Target, a VRR-NUC domain-containing protein: MRTVVNGEWMGTEAEEQMCIFRWAAYEQARRPELALMYHVPNGGKRDIGTAKKFKLEGVKAGVPDIVLPVSRGGYHGLYIELKVGKNKPSKEQQEWLHRLEAEGYYTTWCIGSKQAIEEIQNYLQMMR

Starting design, a 64-residue minibinder: SALEAHREIERKIEELIEGDVVFSQETFKDIREYKAKVRALGGPSSESLLEPAKKLLKILEELQ

Here is the predicted structure of the unmutated complex.
């Protein structure tokens, strides 16, 4: 398992995701609104019966990985799709990002935890 | 008109995504900045949006 070193090397997407949320947990002392940030777990392998039940309960493919439902700069919240390495958003993931933007959310995709943390910090610095 | 350019931007974005074009982080920023101007003006119809809309549309057209 490899820890990210300033953008040249990074872990798996799951490892980078954990890095972001460890940072958020630490940073909450200074920015309590980060307690509202959460991960939408749309990945993972499940048998067909479980996947069908979750779909009926409203789980949807392509929803961005990270949600910060804190209003800033006229936006209702922040959505980030997280990628690692040379991976890029799928068509479905991009459709989610654009449709969310049309509804007034700040949306983007990021490569690795460092970029994601920078985007979150920049978002929180906008005016209320 | 600014409204016509705006509608063309929306059509082009949908076309590019359907064609499996992945927008760079910079293109996402360009789209976001344009839409922020639209929201600040209360909609896409203001003539002051014509040049920003044309600029974004050129960027999108180059992505095919």
């Amino acid at each position: 398992m490899r820890t990210v070193v300033n953008g040249e090397w990074m872990g798996t997407e799951a490892e980078e995701q954990m890095c972001i949320f460890r940072w958020a947990a630490y940073e909450q002392a200074r920015r309590p609104e980060l307690a509202l940030m959460y991960h939408v777990p749309n990945g993972g392998k499940r048998d067909i019966g479980t996947a069908k039940k979750f779909k009926l309960e409203g789980v949807k493919a392509g929803v961005p990985d990270i949600v910060l439902p804190v209003s800033r700069g006229g936006y209702h919240g922040l959505y980030i799709e997280l990628k690692v390495g040379k991976n890029k958003p799928s068509k479905e993931q991009q459709e989610w990002l654009h449709r969310l933007e049309a509804e007034g959310y700040y949306t983007t995709w990021c490569i690795g935890s460092k970029q994601a943390i920078e985007e979150i910090q920049n978002y929180l610095q906008m005016m209320r | 008109s600014a409204l016509e350019a705006h509608r063309e931007i929306e059509r082009k974005i949908e076309e590019l995504i359907e064609g499996d074009v992945v927008f760079s982080q910079e293109t996402f920023k360009d789209i976001r900045e344009y839409k922020a101007k639209v929201r600040a003006l209360g909609g896409p119809s203001s003539e002051s949006l014509l040049e920003p809309a044309k600029k974004l549309l050129k960027i999108l057209e180059e992505l095919q």

The site on the target includes a helix bearing K91, Q94, E95, L97, H98 and E101, a strand running from Y106 to I111, and nearby Y75, K88 and Q115. The binder meets it with its first two helices and the loop between them. All structures and binding outcomes here come from computer prediction, and none has been measured. Every substitution is made in the binder, and each trial is compared with the working design, the best one up to that point.

## Trial 1: positions 9, 20 and 28

Do I9→V, D20→E and F28→W confer improved recognition of the target? Yes, predicted recognition improves.

In helix 2, F28 lies against the target's L97 and W109. The larger tryptophan keeps L97, trades W109 for H98, and both packs against and hydrogen bonds to Q94. In the loop, the longer E20 settles against the target's K91, which aspartate only grazes. Position 9 has no steady contact either way. The credit cannot be divided, and all three substitutions enter the working design.

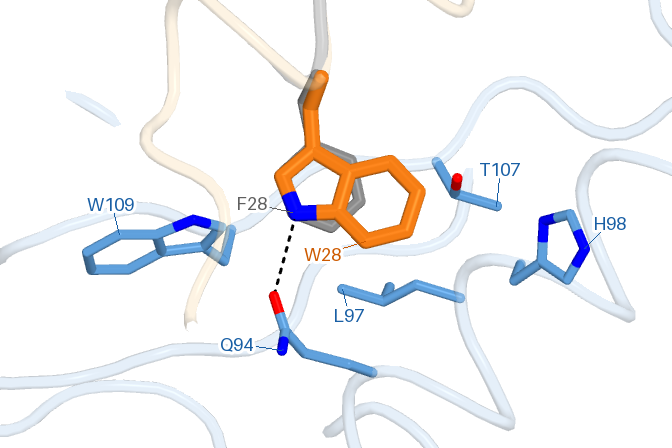
F28→W beside the target's Q94, L97, H98, T107 and W109, with the old side chain gray, the new one orange and target residues blue. These views use one predicted model apiece and draw its polar contacts as dashes; the text goes by what most predictions agree on, which may be fewer bonds.

## Trial 2: position 13

Does binding get worse or better with I13→V? Worse, most likely.

Both side chains reach from helix 1 to the target's H98, so the contacts alone do not explain the loss. Valine is one carbon smaller and may cover the ring less snugly. I13 stays.

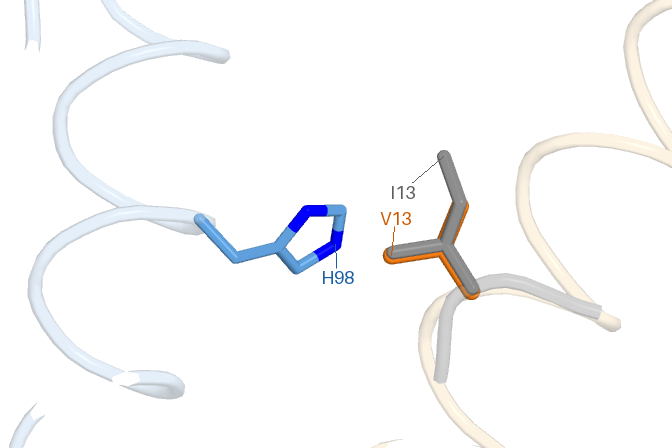
I13→V beside the target's H98.

## Trial 3: positions 23, 25 and 39

If we introduce F23→Q, Q25→L and R39→K, does binding go down? Yes, it is predicted to drop steeply.

The variant cannot be placed on the target with confidence. In the working design, the backbone of F23 hydrogen bonds to the target's Q94 and W109, Q25 bonds to Q115 and the W109 backbone, and R39 forms a salt bridge with E101. Leucine cannot make glutamine's side-chain hydrogen bonds, a plausible cause, though any of the substitutions could contribute. None is kept.

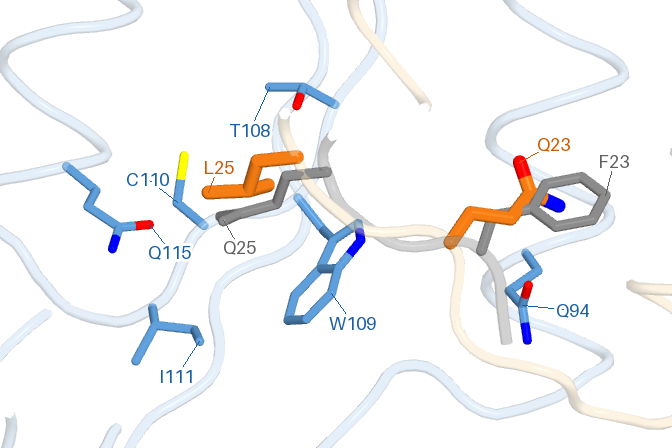
Q25→L and F23→Q with the target's Q94, T108, W109, C110, I111 and Q115.

## Trial 4: position 18

Does E18→D make this a better binder? No, it is predicted to be about the same.

E18, in helix 1, forms a salt bridge with the target's K91 but also sits near the like-charged E95. The shorter aspartate loses the bridge and remains near E95, which suggests that this bridge adds little. The working design retains E18.

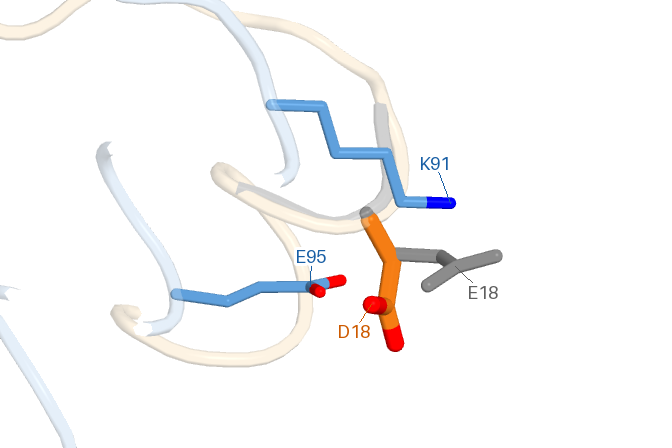
E18→D with the target's K91 and E95.

## Trial 5: position 23

What is the binding consequence of F23→L? Enhanced binding, by prediction.

This loop residue holds the target's Q94 and W109 through backbone hydrogen bonds, which leucine preserves. Elsewhere, the binder's R39 gains contact with the target's Y75 and loses its bond to the E101 backbone, while W28 stops packing against Q94. These shifts do not clearly explain the gain, though leucine may suit the loop's shape better. L23 is carried forward.

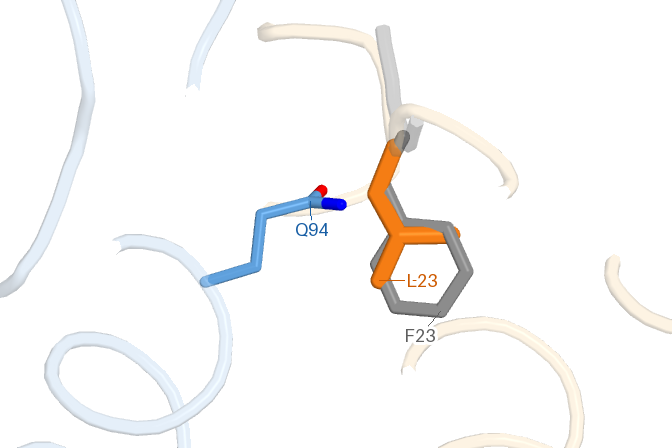
F23→L beside the target's Q94.

## Trial 6: position 14

Does E14→K confer improved recognition of the target? No, modelled recognition worsens.

Either residue only brushes the target's H98 from helix 1. The binder's E10 gains a hydrogen bond to H98, and R39 leaves the target's Y75. The cause is unclear from these contacts, but reversing the charge may be unfavorable near the histidine. E14 stays.

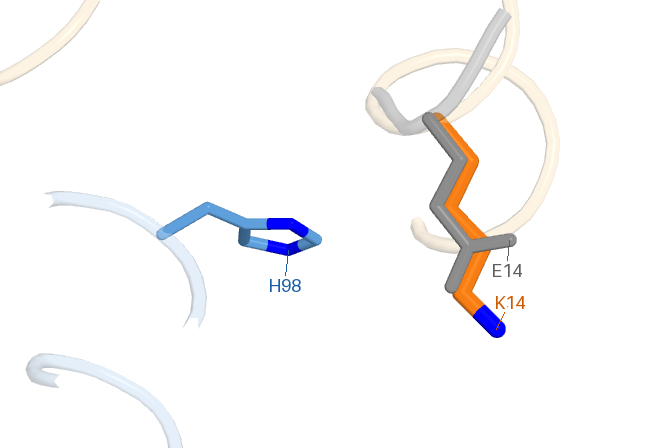
E14→K beside the target's H98.

## Trial 7: position 58

Is binding worse or better with K58→A? Most likely neither.

Position 58 lies in helix 3 and has no steady target contact as lysine or alanine. The binder's R39 again leaves the target's Y75, this time at no evident cost, so that contact appears dispensable. The substitution is not adopted.

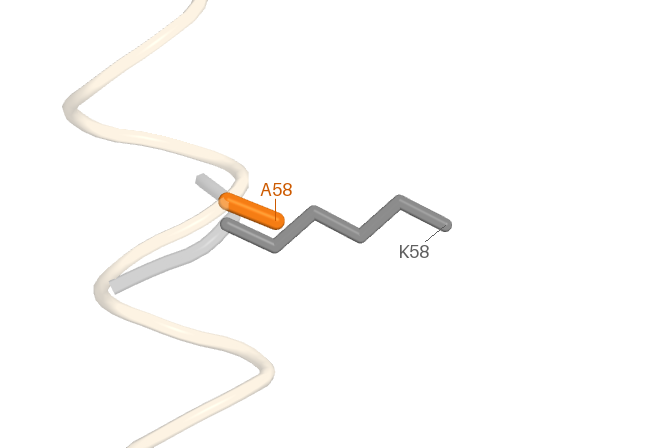
K58→A, with no target residue near enough to draw.

## Trial 8: positions 14, 17 and 32

If we introduce E14→A, I17→Y and R32→F, does binding go down? Yes, computed binding falls sharply.

No reliable binding arrangement emerges. E14 has only a glancing contact, but I17 nestles against the target's Q94, E95 and H98, where tyrosine may be too bulky. R32, in helix 2, hydrogen bonds to the target's Y106 and the T107 backbone, which a phenylalanine side chain cannot do. The trial does not separate these explanations, and all three substitutions are discarded.

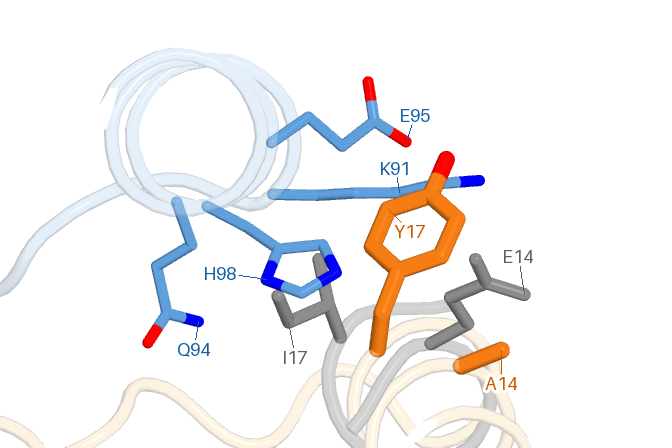
I17→Y and E14→A, laid onto the earlier design's pose, with the target's K91, Q94, E95 and H98.

## Trial 9: positions 14, 20 and 21

Do E14→P, E20→L and V21→I make this a better binder? No, the prediction is a far worse one.

The variant's position on the target is uncertain. Proline lacks the backbone NH that a helix uses for hydrogen bonding, so it may distort helix 1. Leucine at 20 removes a negative charge beside the target's K91, and isoleucine adds bulk at 21, whose backbone bonds to the target's Q94. The blame cannot be assigned, and the working design is unchanged.

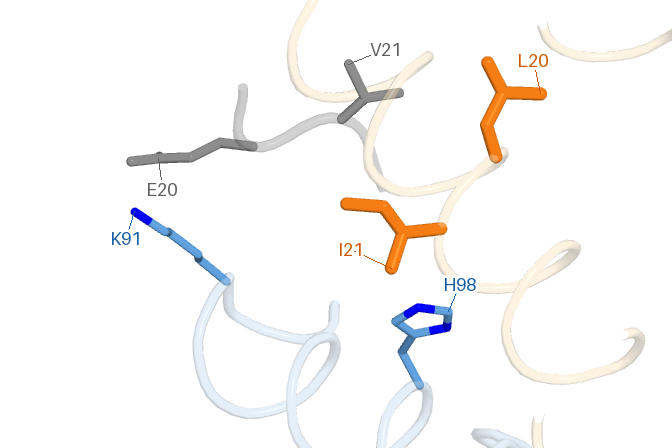
E20→L and V21→I, laid onto the earlier design's pose, with the target's K91 and H98.

## Trial 10: positions 25, 28 and 39

What do Q25→N, W28→N and R39→V mean for binding? Greatly reduced binding is expected.

No dependable complex is predicted. All three side chains in helix 2 become smaller. Asparagine at 25 may fall short of the target's W109 and Q115, and at 28 it offers much less surface to L97 and H98. Valine at 39 probably cannot reach the target's Y75. These losses may add up, and none of the substitutions is retained.

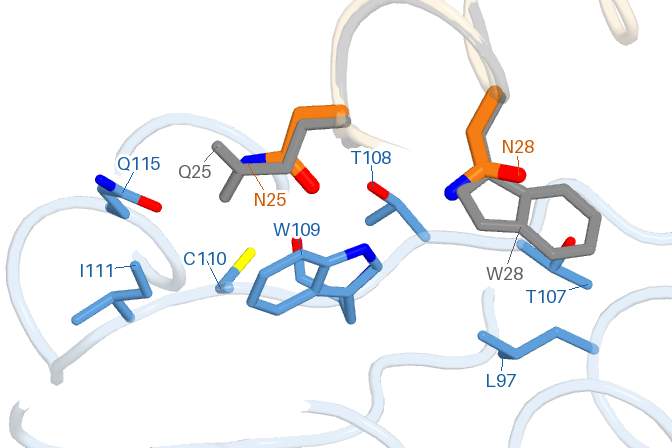
Q25→N and W28→N, laid onto the earlier design's pose, with the target's L97, T107 to I111, and Q115.

## Trial 11: position 28

Does W28→Y confer improved recognition of the target? No, predicted recognition is essentially unaffected.

Tryptophan here rests on the target's L97 and H98. Tyrosine keeps L97, exchanges H98 for W109 and hydrogen bonds to Q94, while the binder's V22 picks up the target's P89. Either large aromatic ring seems able to fill this space. W28 remains.

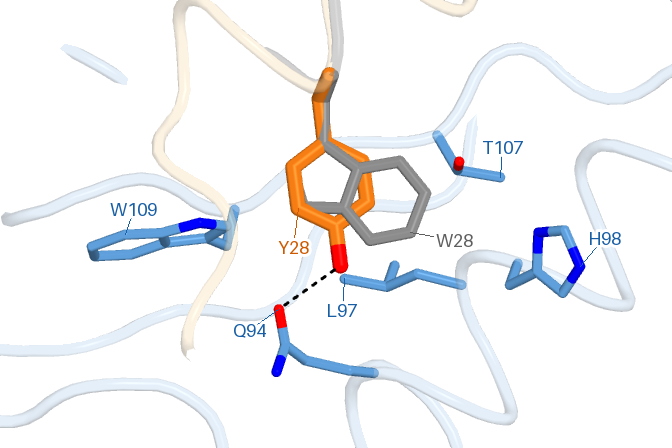
W28→Y with the target's Q94, L97, H98, T107 and W109.

## Trial 12: position 13

Does binding get worse or better with I13→Y? Much worse, most likely.

Isoleucine sits against the target's H98, whereas the tyrosine variant yields no trustworthy placement. Since the smaller valine also fares worse, the space probably has a narrow size tolerance, with too little room for a tyrosine ring. I13 stays.

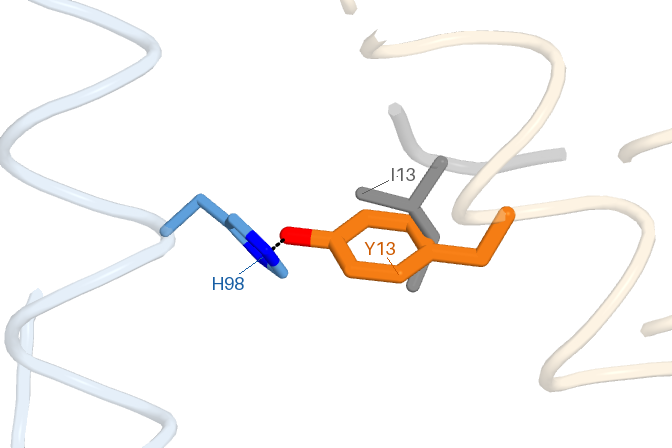
I13→Y beside the target's H98.

## Trial 13: position 25

If we introduce Q25→H, does binding go down? Yes, it drops in the prediction.

Glutamine lies on the target's W109 and hydrogen bonds to its backbone and to Q115. Histidine gives up these contacts to bond and pack with the target's E119. That new partner apparently does not repay the lost hold on the strand, even with the binder's V22 reaching the target's P89. Q25 is kept.

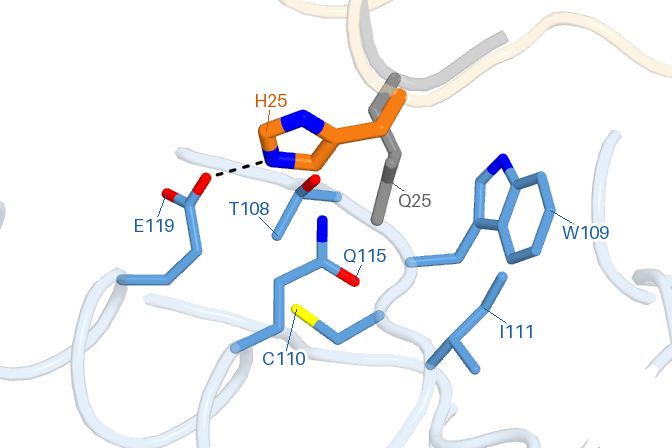
Q25→H with the target's T108 to I111, Q115 and E119.

## Trial 14: position 10

Does E10→Q make this a better binder? No, it is modelled as a worse one.

E10, in helix 1, just touches the target's H98, and glutamine has no steady contact. The two are similar in size, so the missing charge may be what matters. Like trial 6, this suggests that acidic residues suit the surroundings of H98. E10 stays.

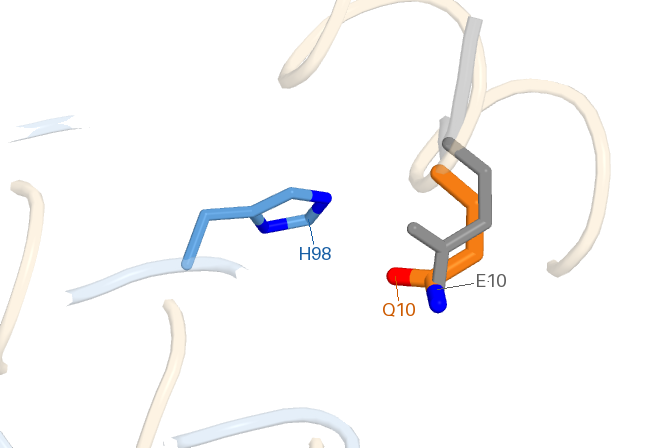
E10→Q beside the target's H98.

## Trial 15: position 31

What is the binding consequence of I31→Y? Greatly enhanced binding is predicted.

From helix 2, isoleucine scarcely reaches the target's E101. Tyrosine packs against both E101 and H98 and hydrogen bonds to H98. Other binder residues close in too: E10 bonds to H98, E14 packs against it, and W28 regains the target's Q94, although R39 leaves Y75. The ring seems to fill a gap and help both helices enclose the histidine. Y31 joins the working design.

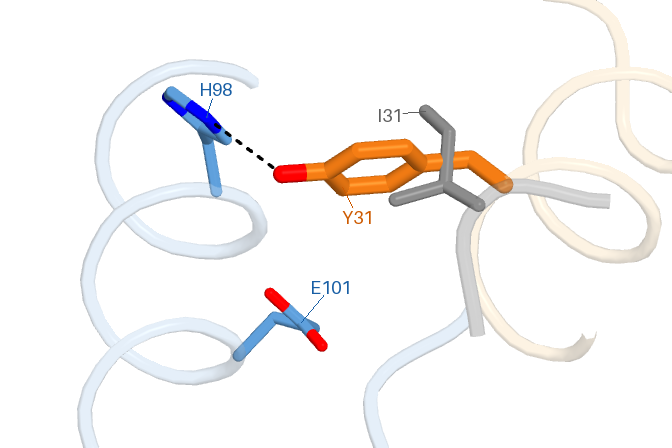
I31→Y with the target's H98 and E101.

## Trial 16: position 31

Does Y31→W confer improved recognition of the target? No, computed recognition worsens greatly.

Tryptophan still lies against the target's E101 but loses both the packing and the hydrogen bond with H98. The binder also loses the bond from E10 to H98, the packing of W28 on Q94, and the bond from R39 to the E101 backbone. Aromatic bulk alone seems insufficient, and tyrosine's shape and hydroxyl placement probably matter. Y31 stays.

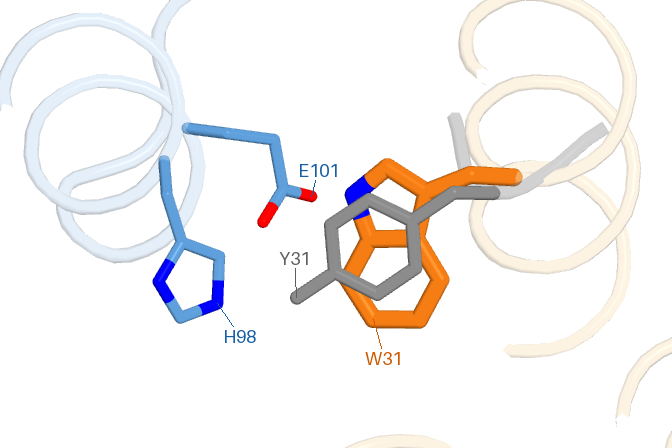
Y31→W with the target's H98 and E101.

## What the predictions favor

The best design overall comes from trial 15 and carries I9→V, D20→E, F23→L, F28→W and I31→Y. It is predicted to bind far better than the starting design, with a confidently modelled interface.

Final design: SALEAHREVERKIEELIEGEVVLSQETWKDYREYKAKVRALGGPSSESLLEPAKKLLKILEELQ

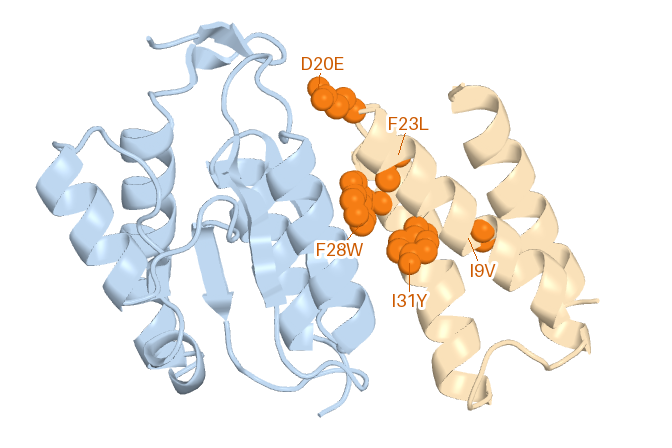
The final complex, with the target pale blue, the binder pale orange and side chains that differ from the start as orange spheres.

The predictions favor a binder that surrounds the target's H98. That means tyrosine at binder position 31 to pack and hydrogen bond, isoleucine at 13 for a close fit, and glutamates at 10 and 14. At 28, tryptophan or tyrosine covers the target's L97 and its neighbors.

They also favor a polar hold on the target's strand, with glutamine at binder position 25 bonding to the W109 backbone and Q115. In the loop, the backbones of 21 and 23 bond to the target's Q94, and leucine is preferred to phenylalanine at 23. The binder's I17 against the target helix, E20 beside K91, R32 on Y106 and T107, and K35 and R39 paired with E101 complete the main contacts, though none is tested alone. Positions 18 and 58 tolerate the substitutions tried.

The predictions argue against valine or tyrosine at binder position 13, tryptophan at 31, histidine at 25, and removing or reversing the negative charges near the target's H98. Proline within helix 1 and shrinking several contact residues at once also look risky, although that evidence comes only from combined substitutions.